User: How does this 89-residue helical minibinder sit on its target, a bacterial DUF5615 domain-containing protein?

Target: MKFLLDMGVGQSTAAFLRDRGHDAVHLRERGLQRLPDEEIIEEAQKEGRIILTHDLDFGRLIALSRKRLPSVITLRLDNMQATNVNHYVIEVLAQFSSALEAGALVSVNERAIRVRHLPIE

Starting design: NPRREAWENTDIALDMLEEFAAFVREVRKRGLSAERLRRVLERQRERSLARRYRELLAQGFSPARARRTTAMAREAISEQIDRVVARAQ

Modelled complex:
Amino acid sequence: MKFLLDMGVGQSTAAFLRDRGHDAVHLRERGLQRLPDEEIIEEAQKEGRIILTHDLDFGRLIALSRKRLPSVITLRLDNMQATNVNHYVIEVLAQFSSALEAGALVSVNERAIRVRHLPIE
Amino acid sequence: NPRREAWENTDIALDMLEEFAAFVREVRKRGLSAERLRRVLERQRERSLARRYRELLAQGFSPARARRTTAMAREAISEQIDRVVARAQ
């Protein structure tokens, strides 16, 4: 699967995903760390990437846009250290890869994974 | 924690938008004119916002926080109404 990781997620998580055979890039690796959220969404959509983020705004912007893609995984974890993040990301991908390919907002915290299907019309 | 409040408020607004979208799908089956469709949707928006505001107060939200949460949802739902009505014209 293809991913775009924002500044709220560690670059080592991008490397972890690449080691597992995914096409993952981090905003810092692309020199895109200053882009507004709307332009990050356009970049992800253009390249067919799932956004992996700690930021609340991506899901809201996509929901309001009525777009089916990009899918967003929002990490709402207290511990954002890479080893903890990587554990939750693997769980999300194991359970919801089909939903993420079809278009979904996935929100993850320590208690639950929540999935909202896109578009929200 | 300000970050946690923001996540909760966004989550609540997305839930309300999703619920409202389901209502829109059912109402569109009625084949209403754009004018009548807007009135029905706006009435439902106000009902949903008032109900959620009361629920948030009952859950222990302060009035200020409940207003912020419902204001965010109002904006999202109002944009959806505009788009839906425009397509009906």
């Amino acid at each position: 699967m293809k991913f775009l990781l924002d500044m709220g997620v560690g670059q080592s998580t991008a490397a972890f995903l690449r080691d597992r055979g995914h096409d993952a890039v981090h905003l810092r690796e692309r020199g895109l760390q200053r882009l507004p959220d709307e332009e990050i969404i356009e970049e992800a959509q253009k390249e067919g990437r799932i956004i992996l983020t700690h930021d609340l705004d991506f899901g809201r912007l996509i929901a309001l846009s009525r777009k089916r893609l990009p899918s967003v995984i929002t990490l709402r974890l207290d511990n954002m250290q890479a080893t903890n993040v990587n554990h939750y990301v693997i769980e999300v991908l194991a359970q919801f890869s089909s939903a993420l390919e079809a278009g979904a907002l996935v929100s993850v915290n320590e208690r639950a994974i929540r999935v909202r299907h896109l578009p929200i019309e | 924690n300000p970050r946690r409040e923001a996540w909760e408020n966004t989550d609540i607004a997305l839930d309300m938008l999703e619920e409202f979208a389901a209502f829109v799908r059912e109402v569109r089956k009625r084949g209403l004119s754009a004018e009548r469709l807007r009135r029905v949707l706006e009435r439902q928006r106000e009902r949903s916002l008032a109900r959620r505001y009361r629920e948030l107060l009952a859950q222990g939200f302060s009035p200020a926080r409940a207003r912020r949460t419902t204001a965010m949802a109002r904006e999202a739902i109002s944009e959806q109404i505009d788009r839906v009505v425009a397509r009906a014209q």

Expert: The model cannot place it with any confidence. Every structure and effect here comes from computer prediction, with nothing measured in a lab. Each variant is compared with the reference, the best design up to that point.

User: What does D11E do?

Expert: It is predicted to stabilize the complex, and becomes the reference. The binder now settles into place, with E11, on helix 1, forming salt bridges to target R76 and R116, a hydrogen bond to S107 and a backbone hydrogen bond to R116. Glutamate keeps aspartate's charge but is one carbon longer, which probably helps it reach these partners.

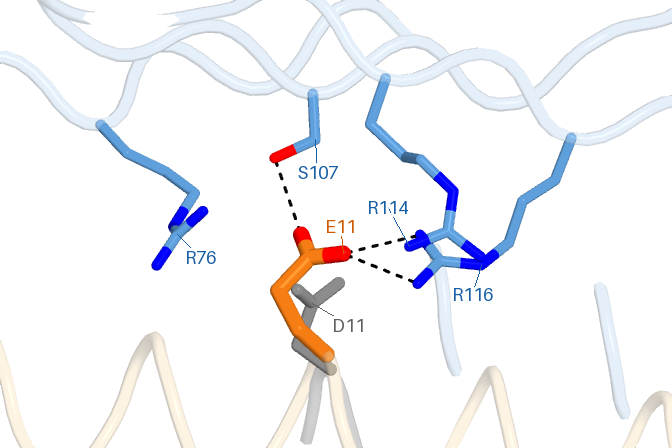
D11E beside target R76, S107, R114 and R116, with the old side chain gray, the new one orange and target residues blue. Only one of the repeated predictions is pictured each time, with dashes for its possible hydrogen bonds; some don't hold up in repeat predictions, and the text doesn't count them.

User: How about E8H with D15E?

Expert: The modelled interaction gets much weaker. Both lie on helix 1, where E8 has no lasting contact but D15 pairs with target R114 and R116. The variant has no reliable placement. Extra length may misalign the acid at 15, though E8H could contribute.

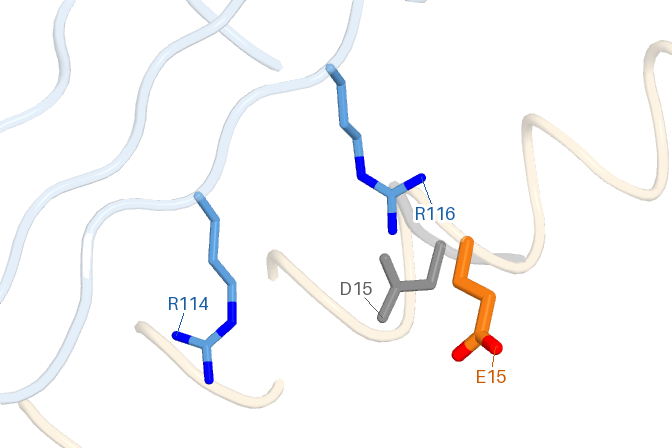
D15E with target R114 and R116.

User: And T10H with E11D?

Expert: Predicted affinity decreases, and the placement becomes uncertain again. On helix 1, histidine replaces a small threonine that grazes target L56, while E11D undoes the swap that first settled the binder. That reversal could be explanation enough.

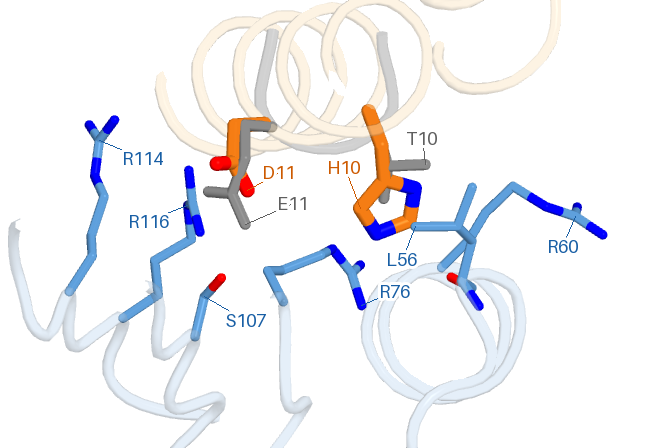
E11D and T10H near target L56, R60, R76, S107, R114 and R116.

User: What happens with E8K and D15Q?

Expert: By the model, this variant is far less likely to bind, and it finds no dependable position. Glutamine cannot keep D15's salt bridges to target R114 and R116, and lysine adds positive charge to a helix facing arginines. Either could hurt.

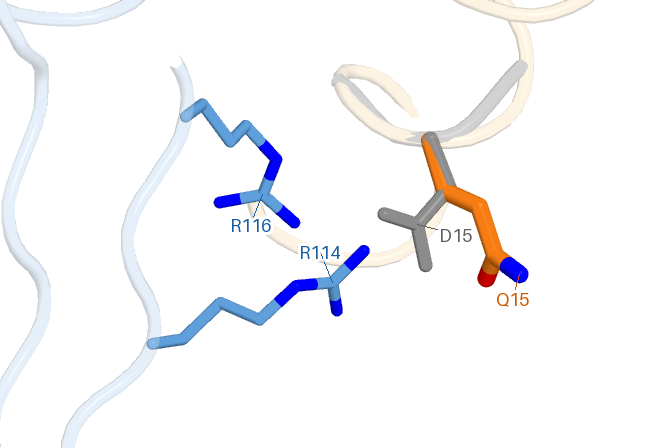
D15Q, laid onto the earlier design's pose, with target R114 and R116.

User: What about E18D with P63K?

Expert: Together they are predicted to destabilize the complex greatly, leaving its arrangement unclear. In the reference, E18 on helix 1 lies against target R116 and I120 and forms a salt bridge with R116. Aspartate may be too short for that. Binder P63, on helix 3, makes no consistent contact, but its swap is not tested alone.

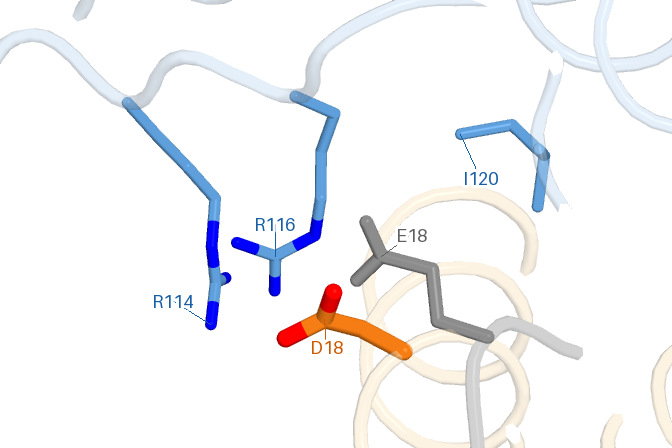
E18D near target R114, R116 and I120.

User: And E8W with L17F?

Expert: Predicted affinity falls sharply, and the model no longer settles on a placement. L17, on helix 1, nestles against target A63 and I120, where a rigid ring may not fit. A bulky tryptophan at 8 arrives too, so the cause is uncertain.

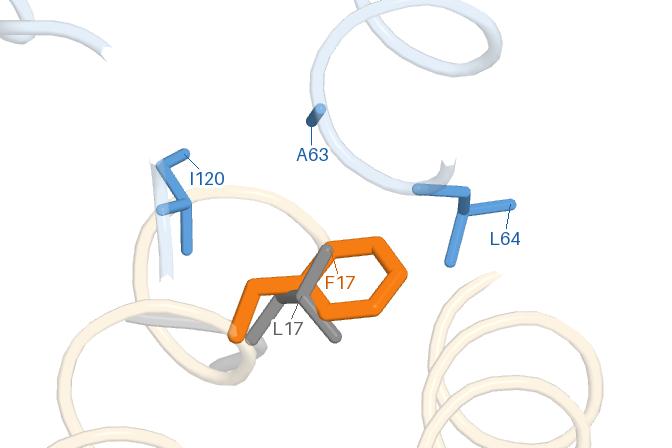
L17F, laid onto the earlier design's pose, with target A63, L64 and I120.

User: What do Q80F and V84H do?

Expert: The modelled interaction gets stronger, and both enter the reference. On helix 3, Q80 only brushes target R66 and E121, whereas F80 presses against both, plus L64 and I120. V84 has no persistent partner, while H84 rests on R66 and hydrogen-bonds to it. Covering this partly hydrophobic patch plausibly helps, though the swaps' shares are unknown.

Helix 1 adjusts too: binder W7, A21 and R25 gain contacts with target R76, I120 and E121 respectively, while binder L14 leaves target L105.

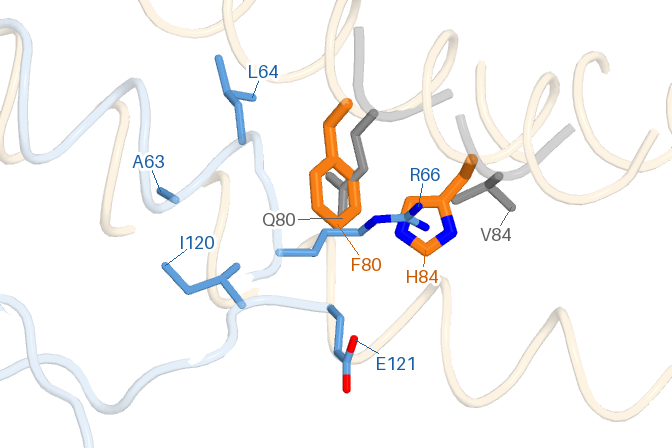
Q80F and V84H among target A63, L64, R66, I120 and E121.

User: How does R25Q with R87E fare?

Expert: Predicted affinity increases, so this is the new reference. Q25, on helix 1, keeps the arginine's contact with target E121, including a hydrogen bond to its backbone. On helix 3, R87 puts a positive charge beside target R66, whereas E87 forms a salt bridge with it. Turning repulsion into attraction is the likelier cause, despite losses elsewhere, including binder H84's hydrogen bond to R66.

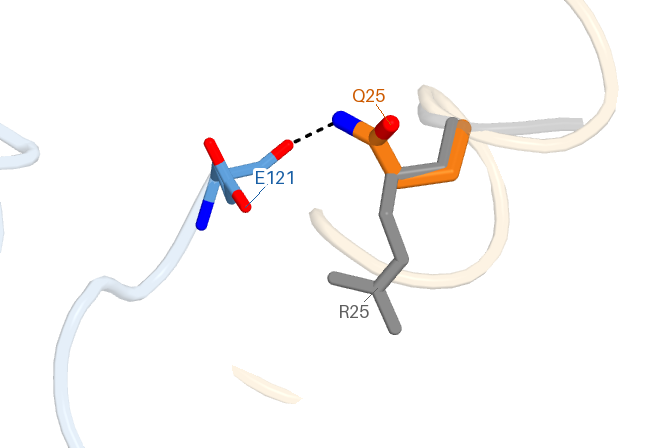
R25Q with target E121.

User: What about R3L with E87Q?

Expert: This pair makes binding less likely, by the model. R3, near the start of helix 1, skims target H54, and leucine finds no regular partner. Q87 hydrogen-bonds to target R66 but gives up the salt bridge, suggesting that charge matters there. Binder R4 also ends up near the like-charged target R111.

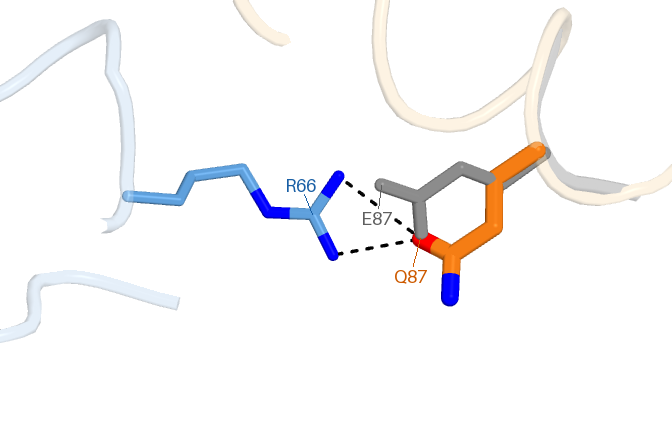
E87Q with target R66.

User: And R3E with I12T?

Expert: They are predicted to stabilize the complex, and both are carried forward. E3 trades the faint touch on target H54 for a salt bridge with R76. Position 12, also on helix 1, has no stable contact before or after, so E3 seems the likelier contributor.

Nearby, binder W7 moves off target L56 and onto S107 and V108. Binder R4 loses salt bridges to target D78 and E110 and approaches R111.

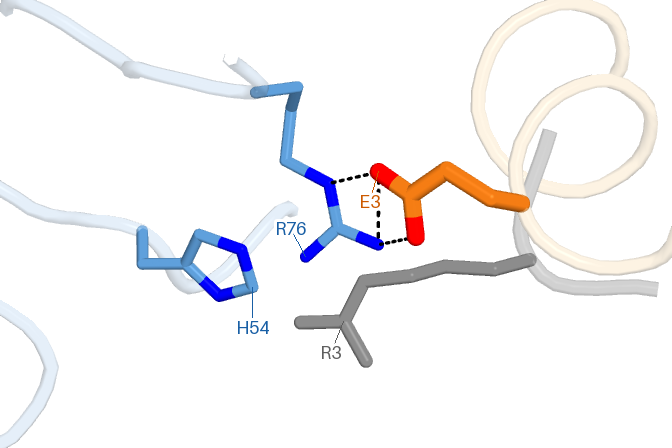
R3E with target H54 and R76.

User: What comes of E11D with H84V?

Expert: A large drop in predicted affinity follows these two reversals. D11 keeps salt bridges to target R114 and R116 and adds R76, but lacks E11's hydrogen bond to S107. V84 hardly reaches target R66 and loses the hydrogen bond that H84 now makes to E121's backbone. Binder E3 also loses R76, and W7 leaves S107 and V108. Keeping the charge at 11 is apparently not enough to offset all this.

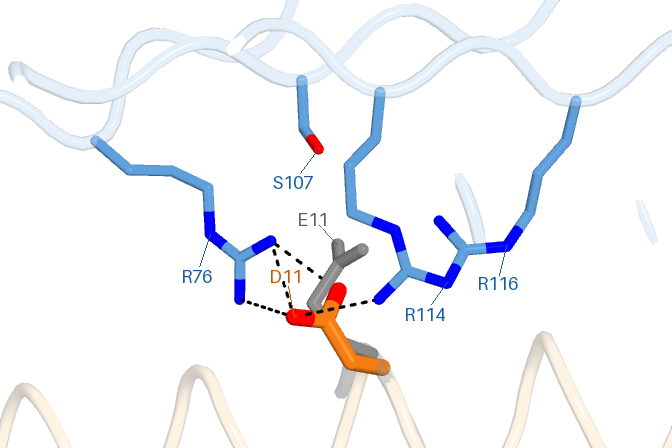
E11D near target R76, S107, R114 and R116.

User: How about T10L with E18D?

Expert: The modelled interaction weakens greatly. L10 keeps threonine's contact with target L56 and adds T74, but D18 loses E18's hold on R116 and merely grazes I120. Helix 1 gains contacts at its start, while binder W7, A21 and Q25 lose packing. Both variants containing E18D fare badly, which points to length mattering at 18 without isolating it.

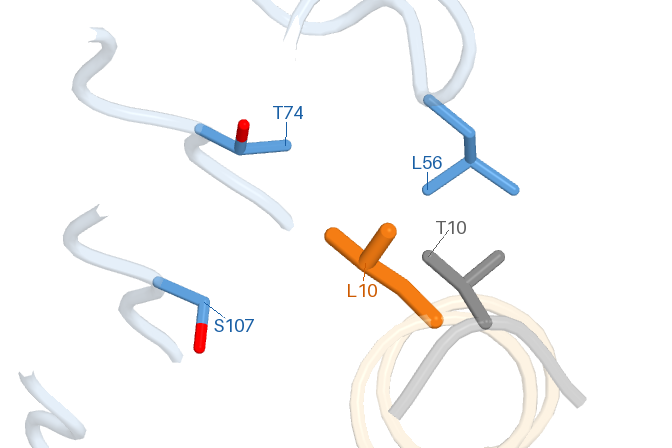
T10L near target L56, T74 and S107.

User: And E3R with D15E?

Expert: These are predicted to destabilize the complex severely. R3 gives up the salt bridge to target R76, and E15, though still acidic, loses those to R114 and R116. Binder W7 also slips off target V108. The result fits a need for negative charge at 3 and a precisely placed short acid at 15.

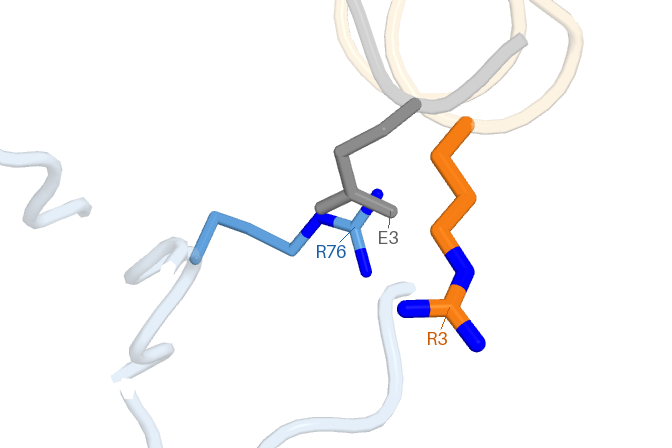
E3R with target R76.

User: What do L17Y and F80W do?

Expert: The model makes this variant much less likely to bind. Y17 keeps leucine's current contacts with target A63 and L64 and adds R60. W80 meets only L64, abandoning F80's contacts with R66, I120 and E121. Binder Q25 loses target E121, and binder M72 loses R60. The larger rings may push the helices out of position.

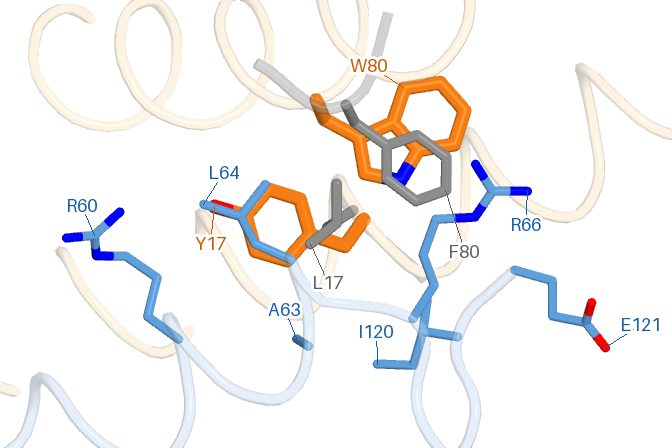
L17Y and F80W among target R60, A63, L64, R66, I120 and E121.

User: What about R83N with E87D?

Expert: Predicted affinity is essentially unchanged, and the reference stays. On helix 3, R83 lies on target L64 and hydrogen-bonds to its backbone, while N83 just brushes L64 and R66. D87 keeps the salt bridge to R66. Binder H84 loses its hydrogen bond to target E121, but binder R28 moves away from the like-charged R66, so the effects may cancel.

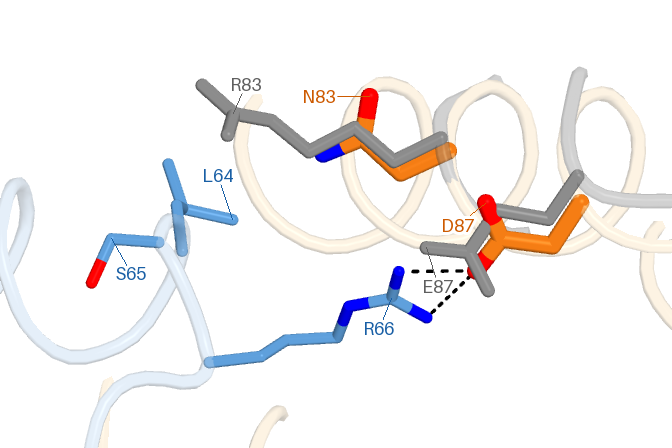
R83N and E87D with target L64, S65 and R66.

User: And A6G with L14I?

Expert: The modelled interaction gets weaker. On helix 1, position 6 grazes target L56 either way, and I14 keeps leucine's contact with R116 while adding L105. The contacts don't explain the decline. Glycine and isoleucine both favor helices less than the residues they replace, which may matter.

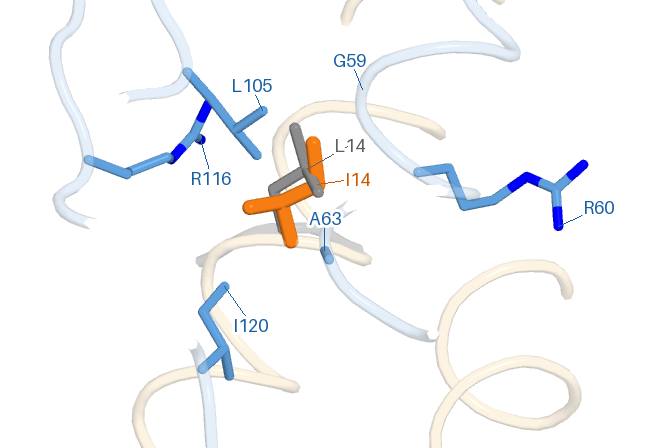
L14I near target G59, R60, A63, L105, R116 and I120.

User: Which design comes out best overall?

Expert: The one carrying R3E, D11E, I12T, R25Q, Q80F, V84H and R87E. It has a confidently modelled interface and is predicted to bind far more strongly than the start.

Final design: NPEREAWENTETALDMLEEFAAFVQEVRKRGLSAERLRRVLERQRERSLARRYRELLAQGFSPARARRTTAMAREAISEFIDRHVAEAQ

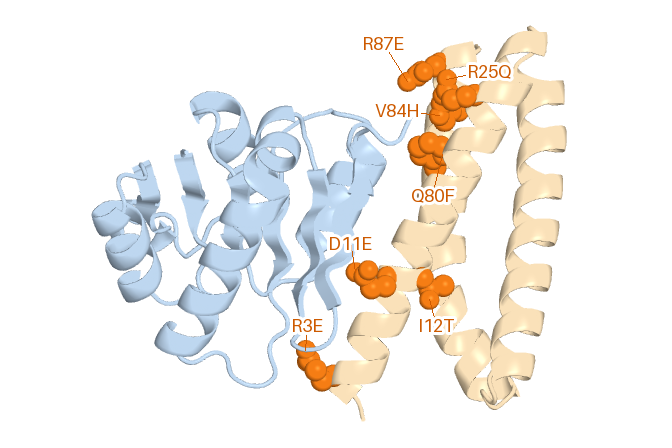
The whole final complex, target pale blue and binder pale orange, with side chains that differ from the start as orange spheres.

User: So what does this target want from a binder?

Expert: The predictions favor acids facing its arginines. On binder helix 1, that means E3 for target R76, and E11 and D15 for R114 and R116, with E18 lying along R116. Length seems to count as well as charge: glutamate at 11, the only swap tested alone, and probably aspartate at 15 and glutamate at 18. On helix 3, either acid at 87 appears to suit target R66.

They also favor well-fitted packing: binder W7 against the target's strand at S107 to N109, L17 on A63 and L64, F80 across R66, I120 and E121, and H84 beside R66. Binder Q25 and H84 add hydrogen bonds to the backbone of target E121.

The paired swaps suggest avoiding positive charge at 3 or 87, neutral residues at 15 or 87, aromatic rings at 17, tryptophan at 80, and residues that loosen helix 1.